Q: Arginine stands out at this site, recurring in both its loops and its helices. The target is ribonuclease VapC from the Terrabacteria group, and the binder is an antibody Fv.

Target: MKGLLDTSVFVAREQERPLGALPEDNAVSVITVGELRLGVLMSDDPDDRARRLATVTDVEREFEVIPIDERVVREFARLVAAARRAGRRPATTDALIAATAAAHGLTIYTQNAGFRLFASIDVVIV

Starting design: VH: DVKLVESGGGLVKLGGSLKLSCAASGFTVSTYYVSWVRQTPEKRLELVAVILEDSNETYYPDTVKGRFTISRDNAQNTLYLQMSSLKSEDTALYYCAREDVEYSDIMAYWGQGTTLTVSS VL: DVVMTQTPLSLPVSLGDQASISCRSSQSLRISYFNNNLHWYLQKPGQSPKLLIYKASHRFSGVPDRFSGSGSGTDFTLKISRVEAEDLGVYFCSQDLNTPVTFGGGTKLEIK

Backbone model:
């Protein structure tokens, strides 16, 4: 019932792309907060920067931000090892988000279909 | 080496049926997204079916939904496209394609294609 | 469905010229602040499509560095810095952000 929203959900809202239904109770990874803040720092357009800053500010206020701890790191190693044995090379940031979901028993809600590469993770494309 | 070989194309009358096959080697079909993509006589590329890894979930665009069925035989490592109620606009070269090992649905591996012609 | 619009439809060139092909999408393809779900394919005569550029700007394995991709959001460009005979064929852009995957109408690169 509790969802882990990844960065693509918030980018979709900023880009005015349609989003599917999200659960009522949601969290975000600290990695997602980091990606949102990197987007603020890398923006050269003042309007984009202001929009991105508003997004990350709202995310940090409204959602539980789940840190990377030892349990998450153990799941990261497991998920990346399984993906590599299957011949896949997942992005590290996506793998850390997936590991956060695995460690906390959360379902990932995302527009990024690449999360389906991770075994034993529940993923809903929105 | 990843290889995809399509077969089963031919000439079919309007309203007819035909089943295409895609023999895969160098990978296991159940662990990747695999798709059927057609190229019309005007050279336009259109997705016609996708089967997702493990879950057997499928997707079809509205132009073929209800008429085409994608399936796979994991023991034979083969993908199928069952087509029925064929229309003239279904005339095309049909490719089987597989996603790359990256985290997105990039169609990096394509077969040579098999031709379907629908005659009146 | 996301509509992909390519221009030009035909691009006659001399060998050694620079070539530039545009692709525009009906929706933003930006999945993250740094990644766009836009890809480029080359279909040489008599062959199946081959992947050239993925995620707007990354060359696929074995693709020469004279090919480069750029753009973000809804507007994307493929450039060939010095056209060679082996580059002739039809170029397609595609998006895989929204289901179904959709393709541009193609740009034929041919010798004038």
């Amino acid at each position: 019932m509790k969802g882990l929203l990844d960065t693509s959900v918030f980018v979709a809202r900023e880009q005015e792309r349609p989003l599917g239904a999200l659960p009522e109770d949601n969290a975000v990874s600290v990695i997602t907060v980091g990606e949102l803040r990197l987007g603020v720092l890398m923006s050269d357009d003042p309007d984009d920067r202001a929009r991105r800053l508003a997004t990350v500010t709202d995310v940090e206020r409204e959602f539980e931000v789940i840190p990377i701890d030892e349990r998450v790191v153990r799941e990261f190693a497991r998920l990346v090892a399984a993906a590599r044995r299957a011949g896949r090379r997942p992005a590290t940031t996506d793998a850390l988000i997936a590991a956060t979901a695995a460690a906390h028993g959360l379902t990932i809600y995302t527009q990024n279909a690449g999360f389906r590469l991770f075994a034993s993770i529940d993923v809903v494309i929105v | 080496d990843v290889k995809l070989v399509e077969s089963g194309g031919g000439l079919v009358k309007l309203g007819g049926s035909l089943k295409l096959s895609c023999a895969a080697s160098g990978f296991t079909v159940s662990t990747y997204y695999v798709s059927w993509v057609r190229q019309t006589p005007e050279k336009r590329l259109e997705l016609v079916a996708v089967i997702l890894e493990d879950s057997n979930e499928t997707y079809y665009p509205d132009t073929v939904k209800g008429r085409f069925t994608i399936s796979r035989d994991n023991a034979q490592n083969t993908l199928y496209l069952q087509m029925s109620s064929l229309k003239s606009e279904d005339t095309a070269l049909y490719y089987c394609a597989r996603e790359d090992v990256e985290y997105s649905d990039i169609m990096a591996y394509w077969g040579q294609g098999t031709t379907l012609t629908v005659s009146s | 469905d996301v509509v992909m619009t390519q221009t030009p439809l035909s691009l006659p060139v001399s060998l050694g010229d620079q070539a530039s092909i545009s692709c525009r999408s009906s929706q933003s393809l930006r999945i993250s602040y740094f990644n766009n779900n836009l890809h480029w394919y080359l279909q040489k005569p008599g062959q199946s499509p081959k992947l050239l550029i993925y995620k707007a700007s990354h060359r696929f394995s074995g693709v020469p560095d004279r090919f480069s991709g750029s753009g973000s959001g809804t507007d994307f460009t493929l450039k060939i810095s010095r056209v060679e005979a082996e580059d002739l064929g039809v170029y397609f852009c595609s998006q895989d952000l929204n289901t179904p995957v959709t393709f541009g109408g193609g740009t034929k690169l041919e010798i004038k």

How do they meet?

A: Every structure and effect on binding here is computed by a predictive model, not measured. Numbering runs sequentially along each chain.

In CDR-L1, light Tyr33 lies against target Val11, Glu14, Leu36, Gly39 and Arg52, hydrogen bonding to Glu14. Light Ile31 and Phe34 cover neighboring patches, and light Leu97 rests on target Arg17. The heavy chain meets the target from Ala86 to Arg89.

Q: What does heavy Y33R/light L97Y do?

A: It is expected to reduce affinity, so the starting design remains the incumbent. Heavy Tyr33 has no steady contact to lose, whereas light Leu97 has target Arg17. The mutant cannot be placed reliably, and neither swap can be blamed alone.

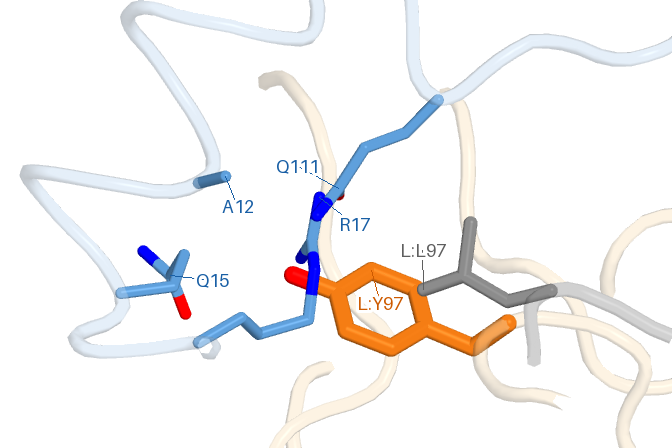
Light L97Y is overlaid on the earlier pose near target Gln15, Arg17 and Gln111, with the old side chain gray, the new orange and the target's residues blue. Each close-up shows one of several predicted models, with close polar atoms joined by dashes; the description keeps to bonds found in a majority of the models.

Q: And light Y33D?

A: The calculation disfavors it and finds no dependable pose. Aspartate probably cannot fill the ring's place against the helices, and it would bring negative charge toward target Glu14.

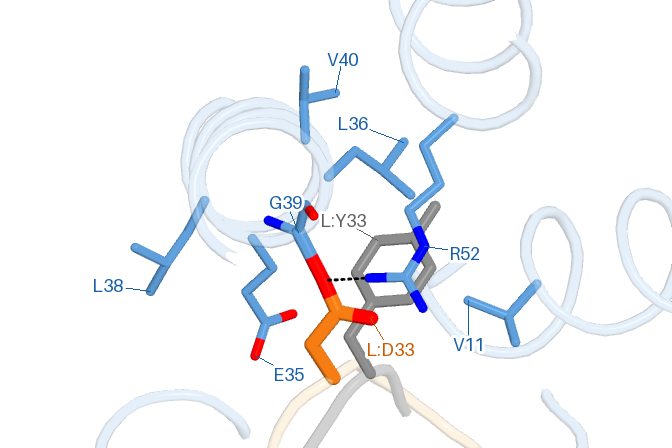
Light Y33D is shown with target Val11, Leu36, Gly39 and Arg52.

Q: How about heavy T31N/light I31L?

A: This pair is expected to enhance affinity and becomes the incumbent. Heavy Asn31, in CDR-H1, keeps the backbone hydrogen bond to target Arg88 and adds contact with Ala86. Light Leu31 covers target Ser8, Gln111 and Asn112, as isoleucine does. Elsewhere, light Ser28 reaches target Arg17, while heavy Tyr32 loses its bond to target Ala86. Either swap could be responsible.

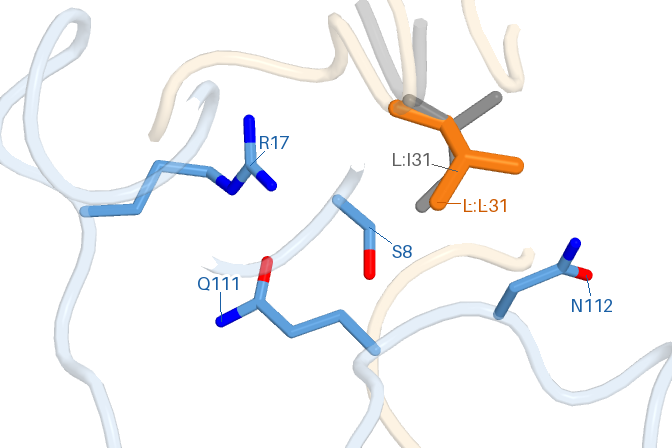
Light I31L appears among target Ser8, Arg17, Gln111 and Asn112.

Q: What comes of heavy S55K, in CDR-H2?

A: It is favored by the calculation and carried forward. Neither serine nor lysine holds a steady contact, but heavy Tyr33 now leans on target Arg116, so the benefit may be indirect.

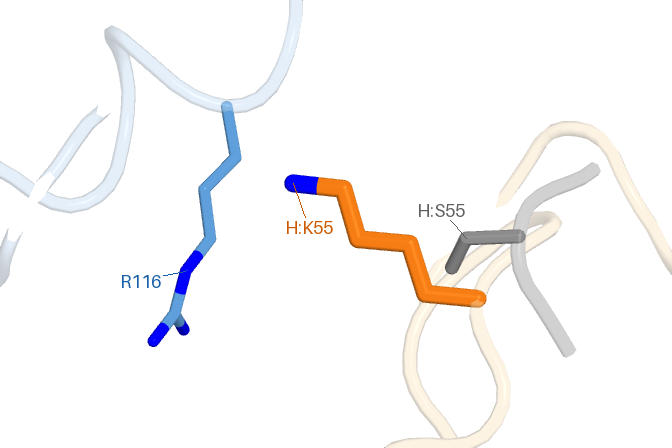
Heavy S55K is drawn with target Arg116.

Q: And heavy E53D, in the same loop?

A: Predicted affinity is about unchanged, and the incumbent stays. The shorter aspartate gives up glutamate's salt bridge to target Arg88, suggesting that this bridge contributes little overall.

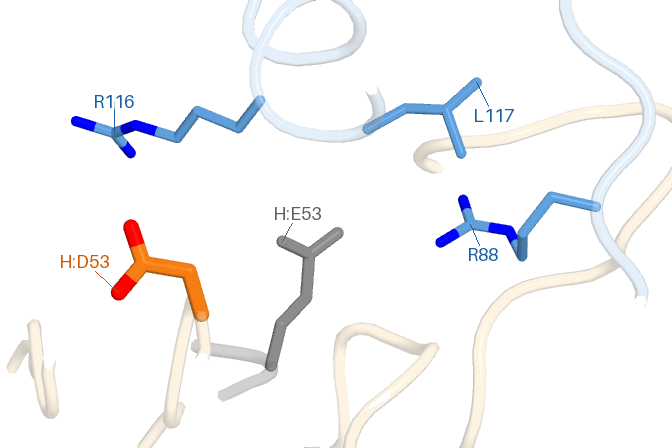
Heavy E53D is shown with target Arg88, Arg116 and Leu117.

Q: What about heavy Y32F?

A: The calculation favors it, making a new incumbent. Both rings lie against target Arg88, while heavy Asn31 renews contact with target Ala86 and heavy Val101 meets target Arg89. Dropping the hydroxyl may let these loops settle closer.

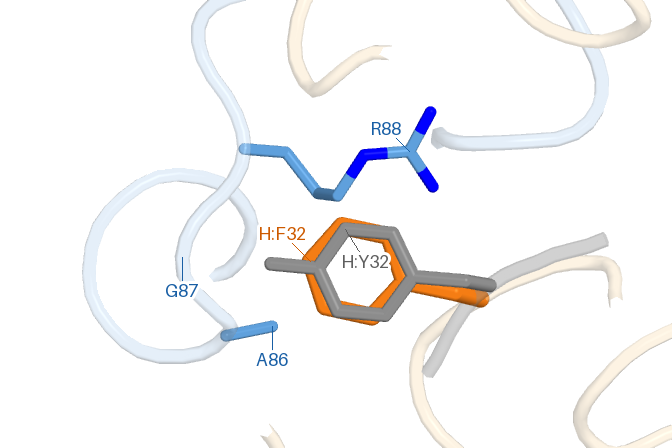
Heavy Y32F appears beside target Ala86, Gly87 and Arg88.

Q: How does light Q27Y/L97K fare?

A: A large reduction in affinity is expected, with no reliable pose. Light Gln27 only grazes target Pro18, whereas light Leu97, in CDR-L3, sits against target Arg17. Lysine might repel that arginine, though the swaps are not separated.

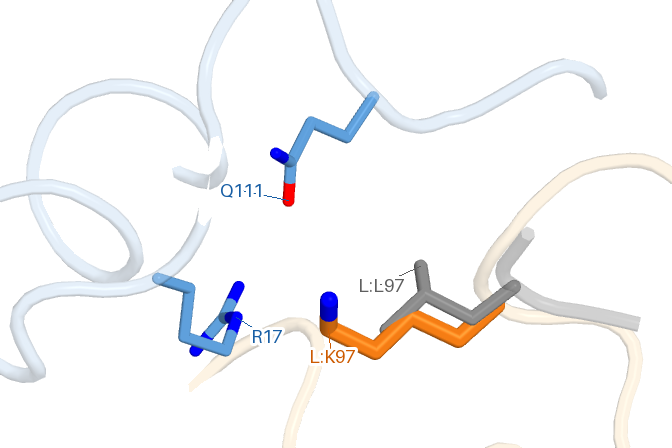
Light L97K is drawn with target Arg17 and Gln111.

Q: And heavy E102T, in CDR-H3?

A: It is disfavored by the calculation and set aside. Glutamate lies along target Arg89, while threonine hydrogen bonds to that residue's backbone. Here the new bond apparently fails to repay the lost contact or negative charge.

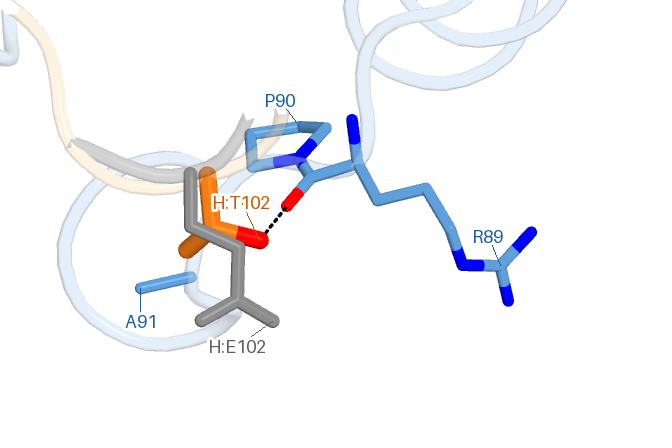
Heavy E102T is shown by target Arg89, Pro90 and Ala91.

Q: What does light L97D do?

A: It is expected to reduce affinity sharply, and the pose becomes uncertain. An acid beside target Arg17 sounds attractive, but arginine also has a nonpolar stem. Leucine's fit against that stem may matter more than charge, consistent with the tyrosine and lysine mutants.

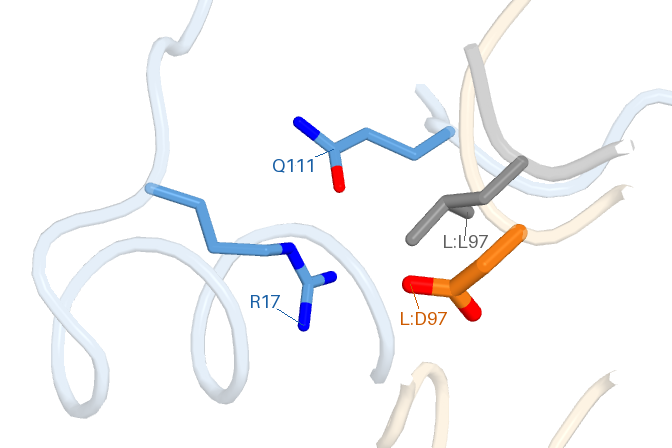
Light L97D appears with target Arg17 and Gln111.

Q: What about heavy F32E/D105Y with light L31Q/F34N?

A: The calculation strongly disfavors this mutant and cannot place it with confidence. Heavy Asp105 only brushes target Ala113, but the other swaps make hydrophobic contact residues polar: heavy Phe32 on target Arg88, light Leu31 by target Ser8, and light Phe34 on target Leu38, Gly39 and Met42. Lost packing is plausible, though individual costs are unknown.

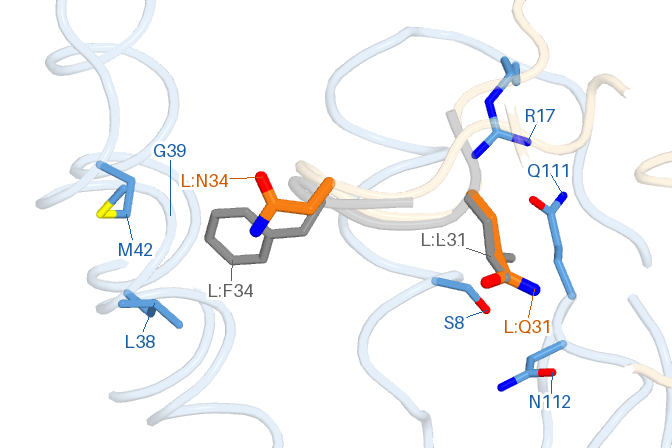
Light L31Q/F34N is shown with target Ser8, Leu38, Met42, Gln111 and Asn112.

Q: And light R30V?

A: Little change in affinity is predicted, so arginine stays. Valine keeps the contacts with target Val11 and Gln15 and the backbone hydrogen bond to Arg17. It also removes a positive charge near target Arg52, with no evident net benefit.

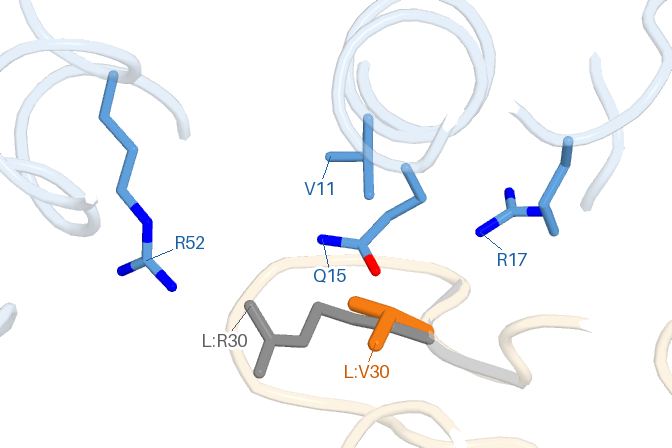
Light R30V is drawn among target Val11, Gln15, Arg17 and Arg52.

Q: How does heavy S104T/light S28Q compare?

A: Reduced affinity is expected. Heavy Thr104 turns a glancing contact with target Gly114 into packing and a bond to its backbone. However, light Gln28 lacks serine's hydrogen bond to target Gln15, and light Arg30 leaves target Val11. Those losses may outweigh the gain.

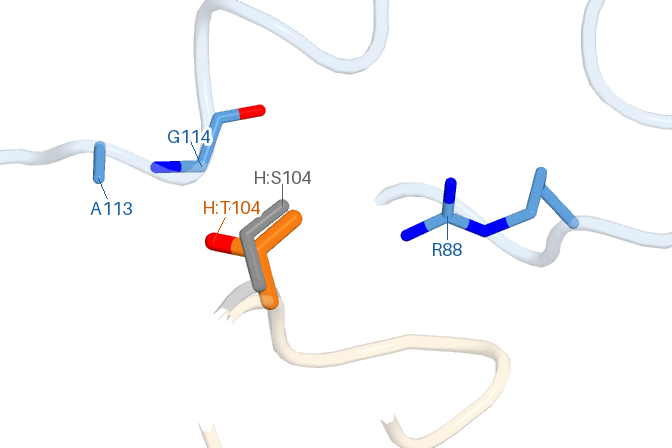
Heavy S104T appears near target Arg88, Ala113 and Gly114.

Q: What about heavy E57R/light R30M?

A: Favored by the calculation, it takes over as incumbent. Light Met30 preserves arginine's contacts without placing a like charge near target Arg52, though valine's neutral result suggests that charge relief is not enough. Heavy position 57 has no steady contact before or after, while heavy Glu102 gains a salt bridge to target Arg89. The credit belongs to the pair.

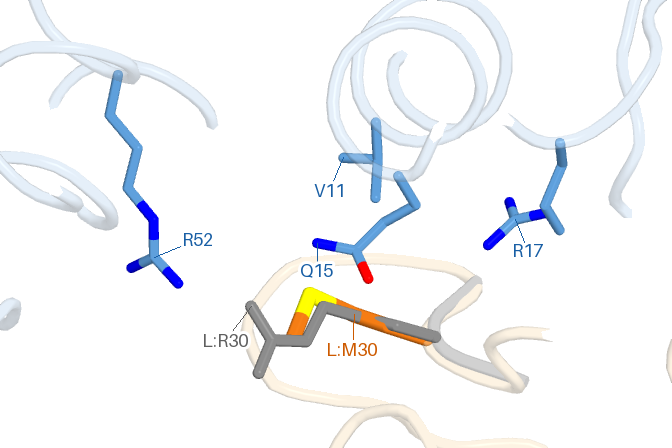
Light R30M is shown among target Val11, Gln15, Arg17 and Arg52.

Q: And light L31P/Y33F?

A: This mutant is expected to reduce affinity greatly and has no trustworthy pose. Phenylalanine cannot make tyrosine's hydrogen bond to target Glu14, and proline may distort the loop where leucine meets target Ser8 and Asn112. Either or both could matter.

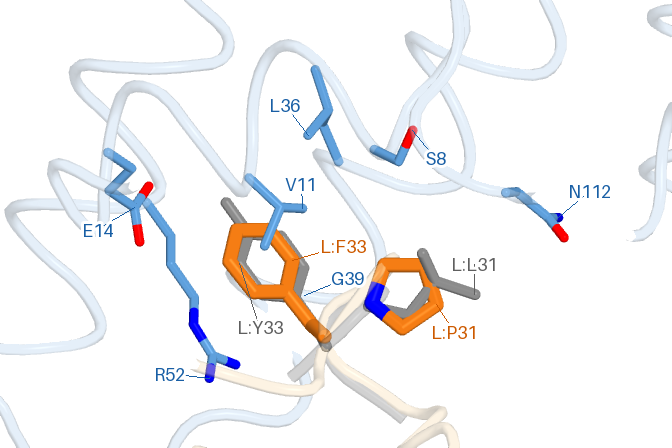
Light L31P/Y33F is drawn with target Ser8, Val11, Glu14, Arg52 and Asn112.

Q: What does light L29G do?

A: It is heavily disfavored by the calculation. Both residues merely skim target Arg17. Light Ser28 loses packing against target Gln15, and heavy Tyr33 gains a bond to the backbone of target Ala113. These contacts hardly explain so large an effect; leucine may brace CDR-L1 from within.

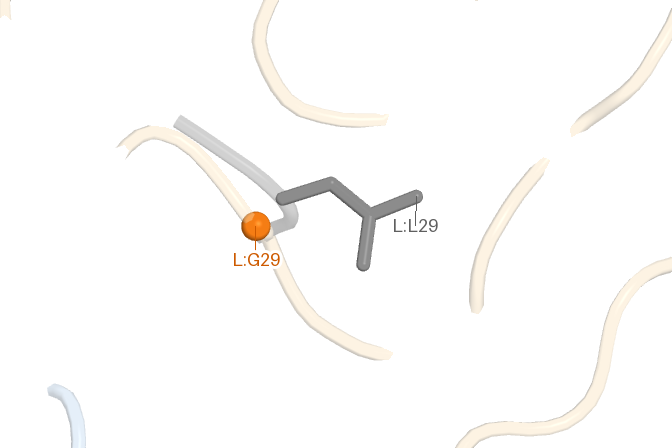
Light L29G is shown with no target residue close enough to draw.

Q: How about heavy V101G/E102T/Y103G with light H58N?

A: The combination is expected to enhance affinity and is kept. Heavy Gly101 restores a backbone-to-backbone hydrogen bond with target Arg89, which valine makes in the starting design but has since lost. Heavy Thr102 gives up the salt bridge to that arginine, and both it and the previously uninvolved heavy position 103 lightly touch target Arg88, Gly114 and Leu117. Light position 58, in CDR-L2, still has no steady contact. Since heavy E102T alone is disfavored earlier, context may matter, perhaps through the glycines' flexibility.

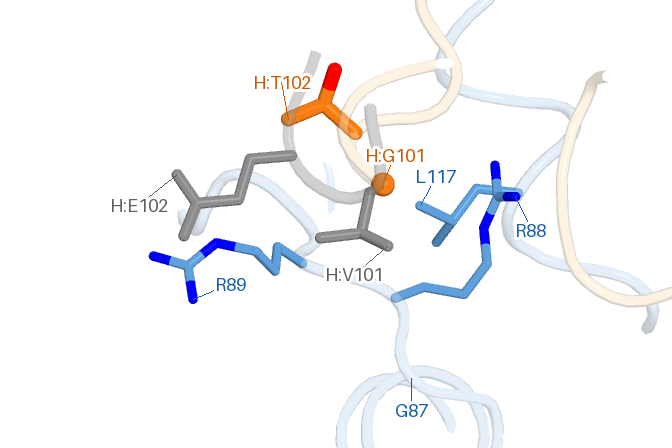
Heavy V101G/E102T appears with target Gly87, Arg88, Arg89 and Leu117.

Q: And light S28T/F34L?

A: The calculation disfavors it. Light Thr28 keeps the bond to target Gln15 and adds contact with Arg17, but light Leu34 reaches only target Leu38, leaving Gly39 and Met42. Losing the ring's breadth is the likelier cause.

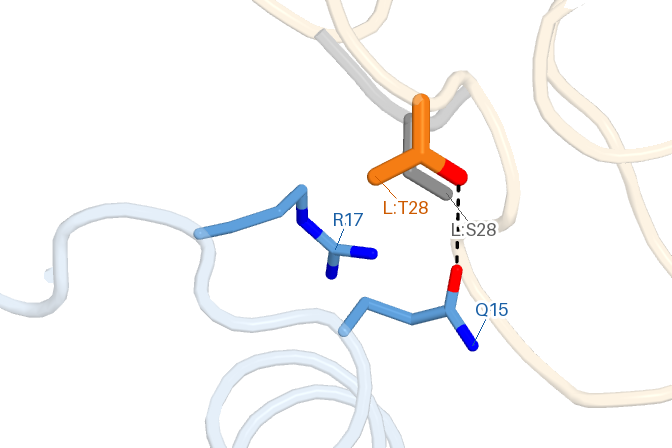
Light S28T is drawn beside target Gln15 and Arg17.

Q: Which design is best overall?

A: The incumbent carrying heavy T31N/Y32F/S55K/E57R/V101G/E102T/Y103G and light R30M/I31L/H58N. It is strongly favored over the start, with a confidently predicted interface.

Final design: VH: DVKLVESGGGLVKLGGSLKLSCAASGFTVSNFYVSWVRQTPEKRLELVAVILEDKNRTYYPDTVKGRFTISRDNAQNTLYLQMSSLKSEDTALYYCAREDGTGSDIMAYWGQGTTLTVSS VL: DVVMTQTPLSLPVSLGDQASISCRSSQSLMLSYFNNNLHWYLQKPGQSPKLLIYKASNRFSGVPDRFSGSGSGTDFTLKISRVEAEDLGVYFCSQDLNTPVTFGGGTKLEIK

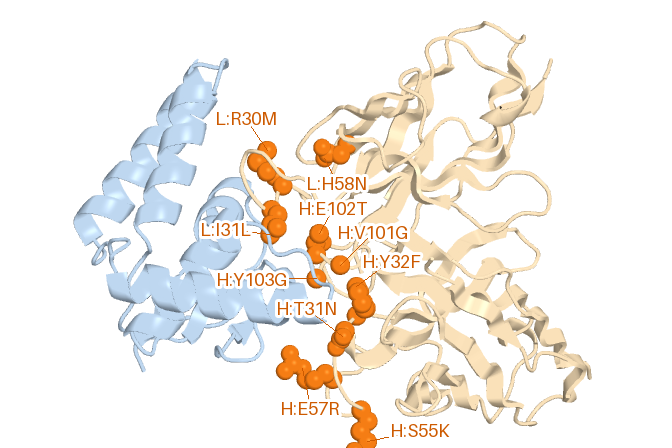
The whole final complex is shown with the target pale blue, the binder pale orange and side chains that differ from the start as orange spheres.

Q: What does this target want from a binder?

A: The predictions favor a largely hydrophobic CDR-L1. On the light chain, that means Tyr33 bonding to target Glu14, a broad ring at 34 over target Leu38 and Met42, an aliphatic residue at 31 and a small hydroxyl at 28 for target Gln15. Light position 30 is more tolerant, while light Leu97 suits target Arg17.

On the heavy chain, the favored design grips the target's Ala86 to Arg89 stretch through Asn31, the Phe32 ring and the Gly101 backbone. Heavy Glu99 forms a salt bridge with target Arg88, and heavy Tyr33 hydrogen bonds to target Arg116.

The predictions argue against making the hydrophobic contacts polar or trimming light Leu29 to glycine. They also warn against choosing by charge alone: aspartate at light 97 is strongly disfavored beside an arginine, while heavy Arg57 is tolerated near target Arg116.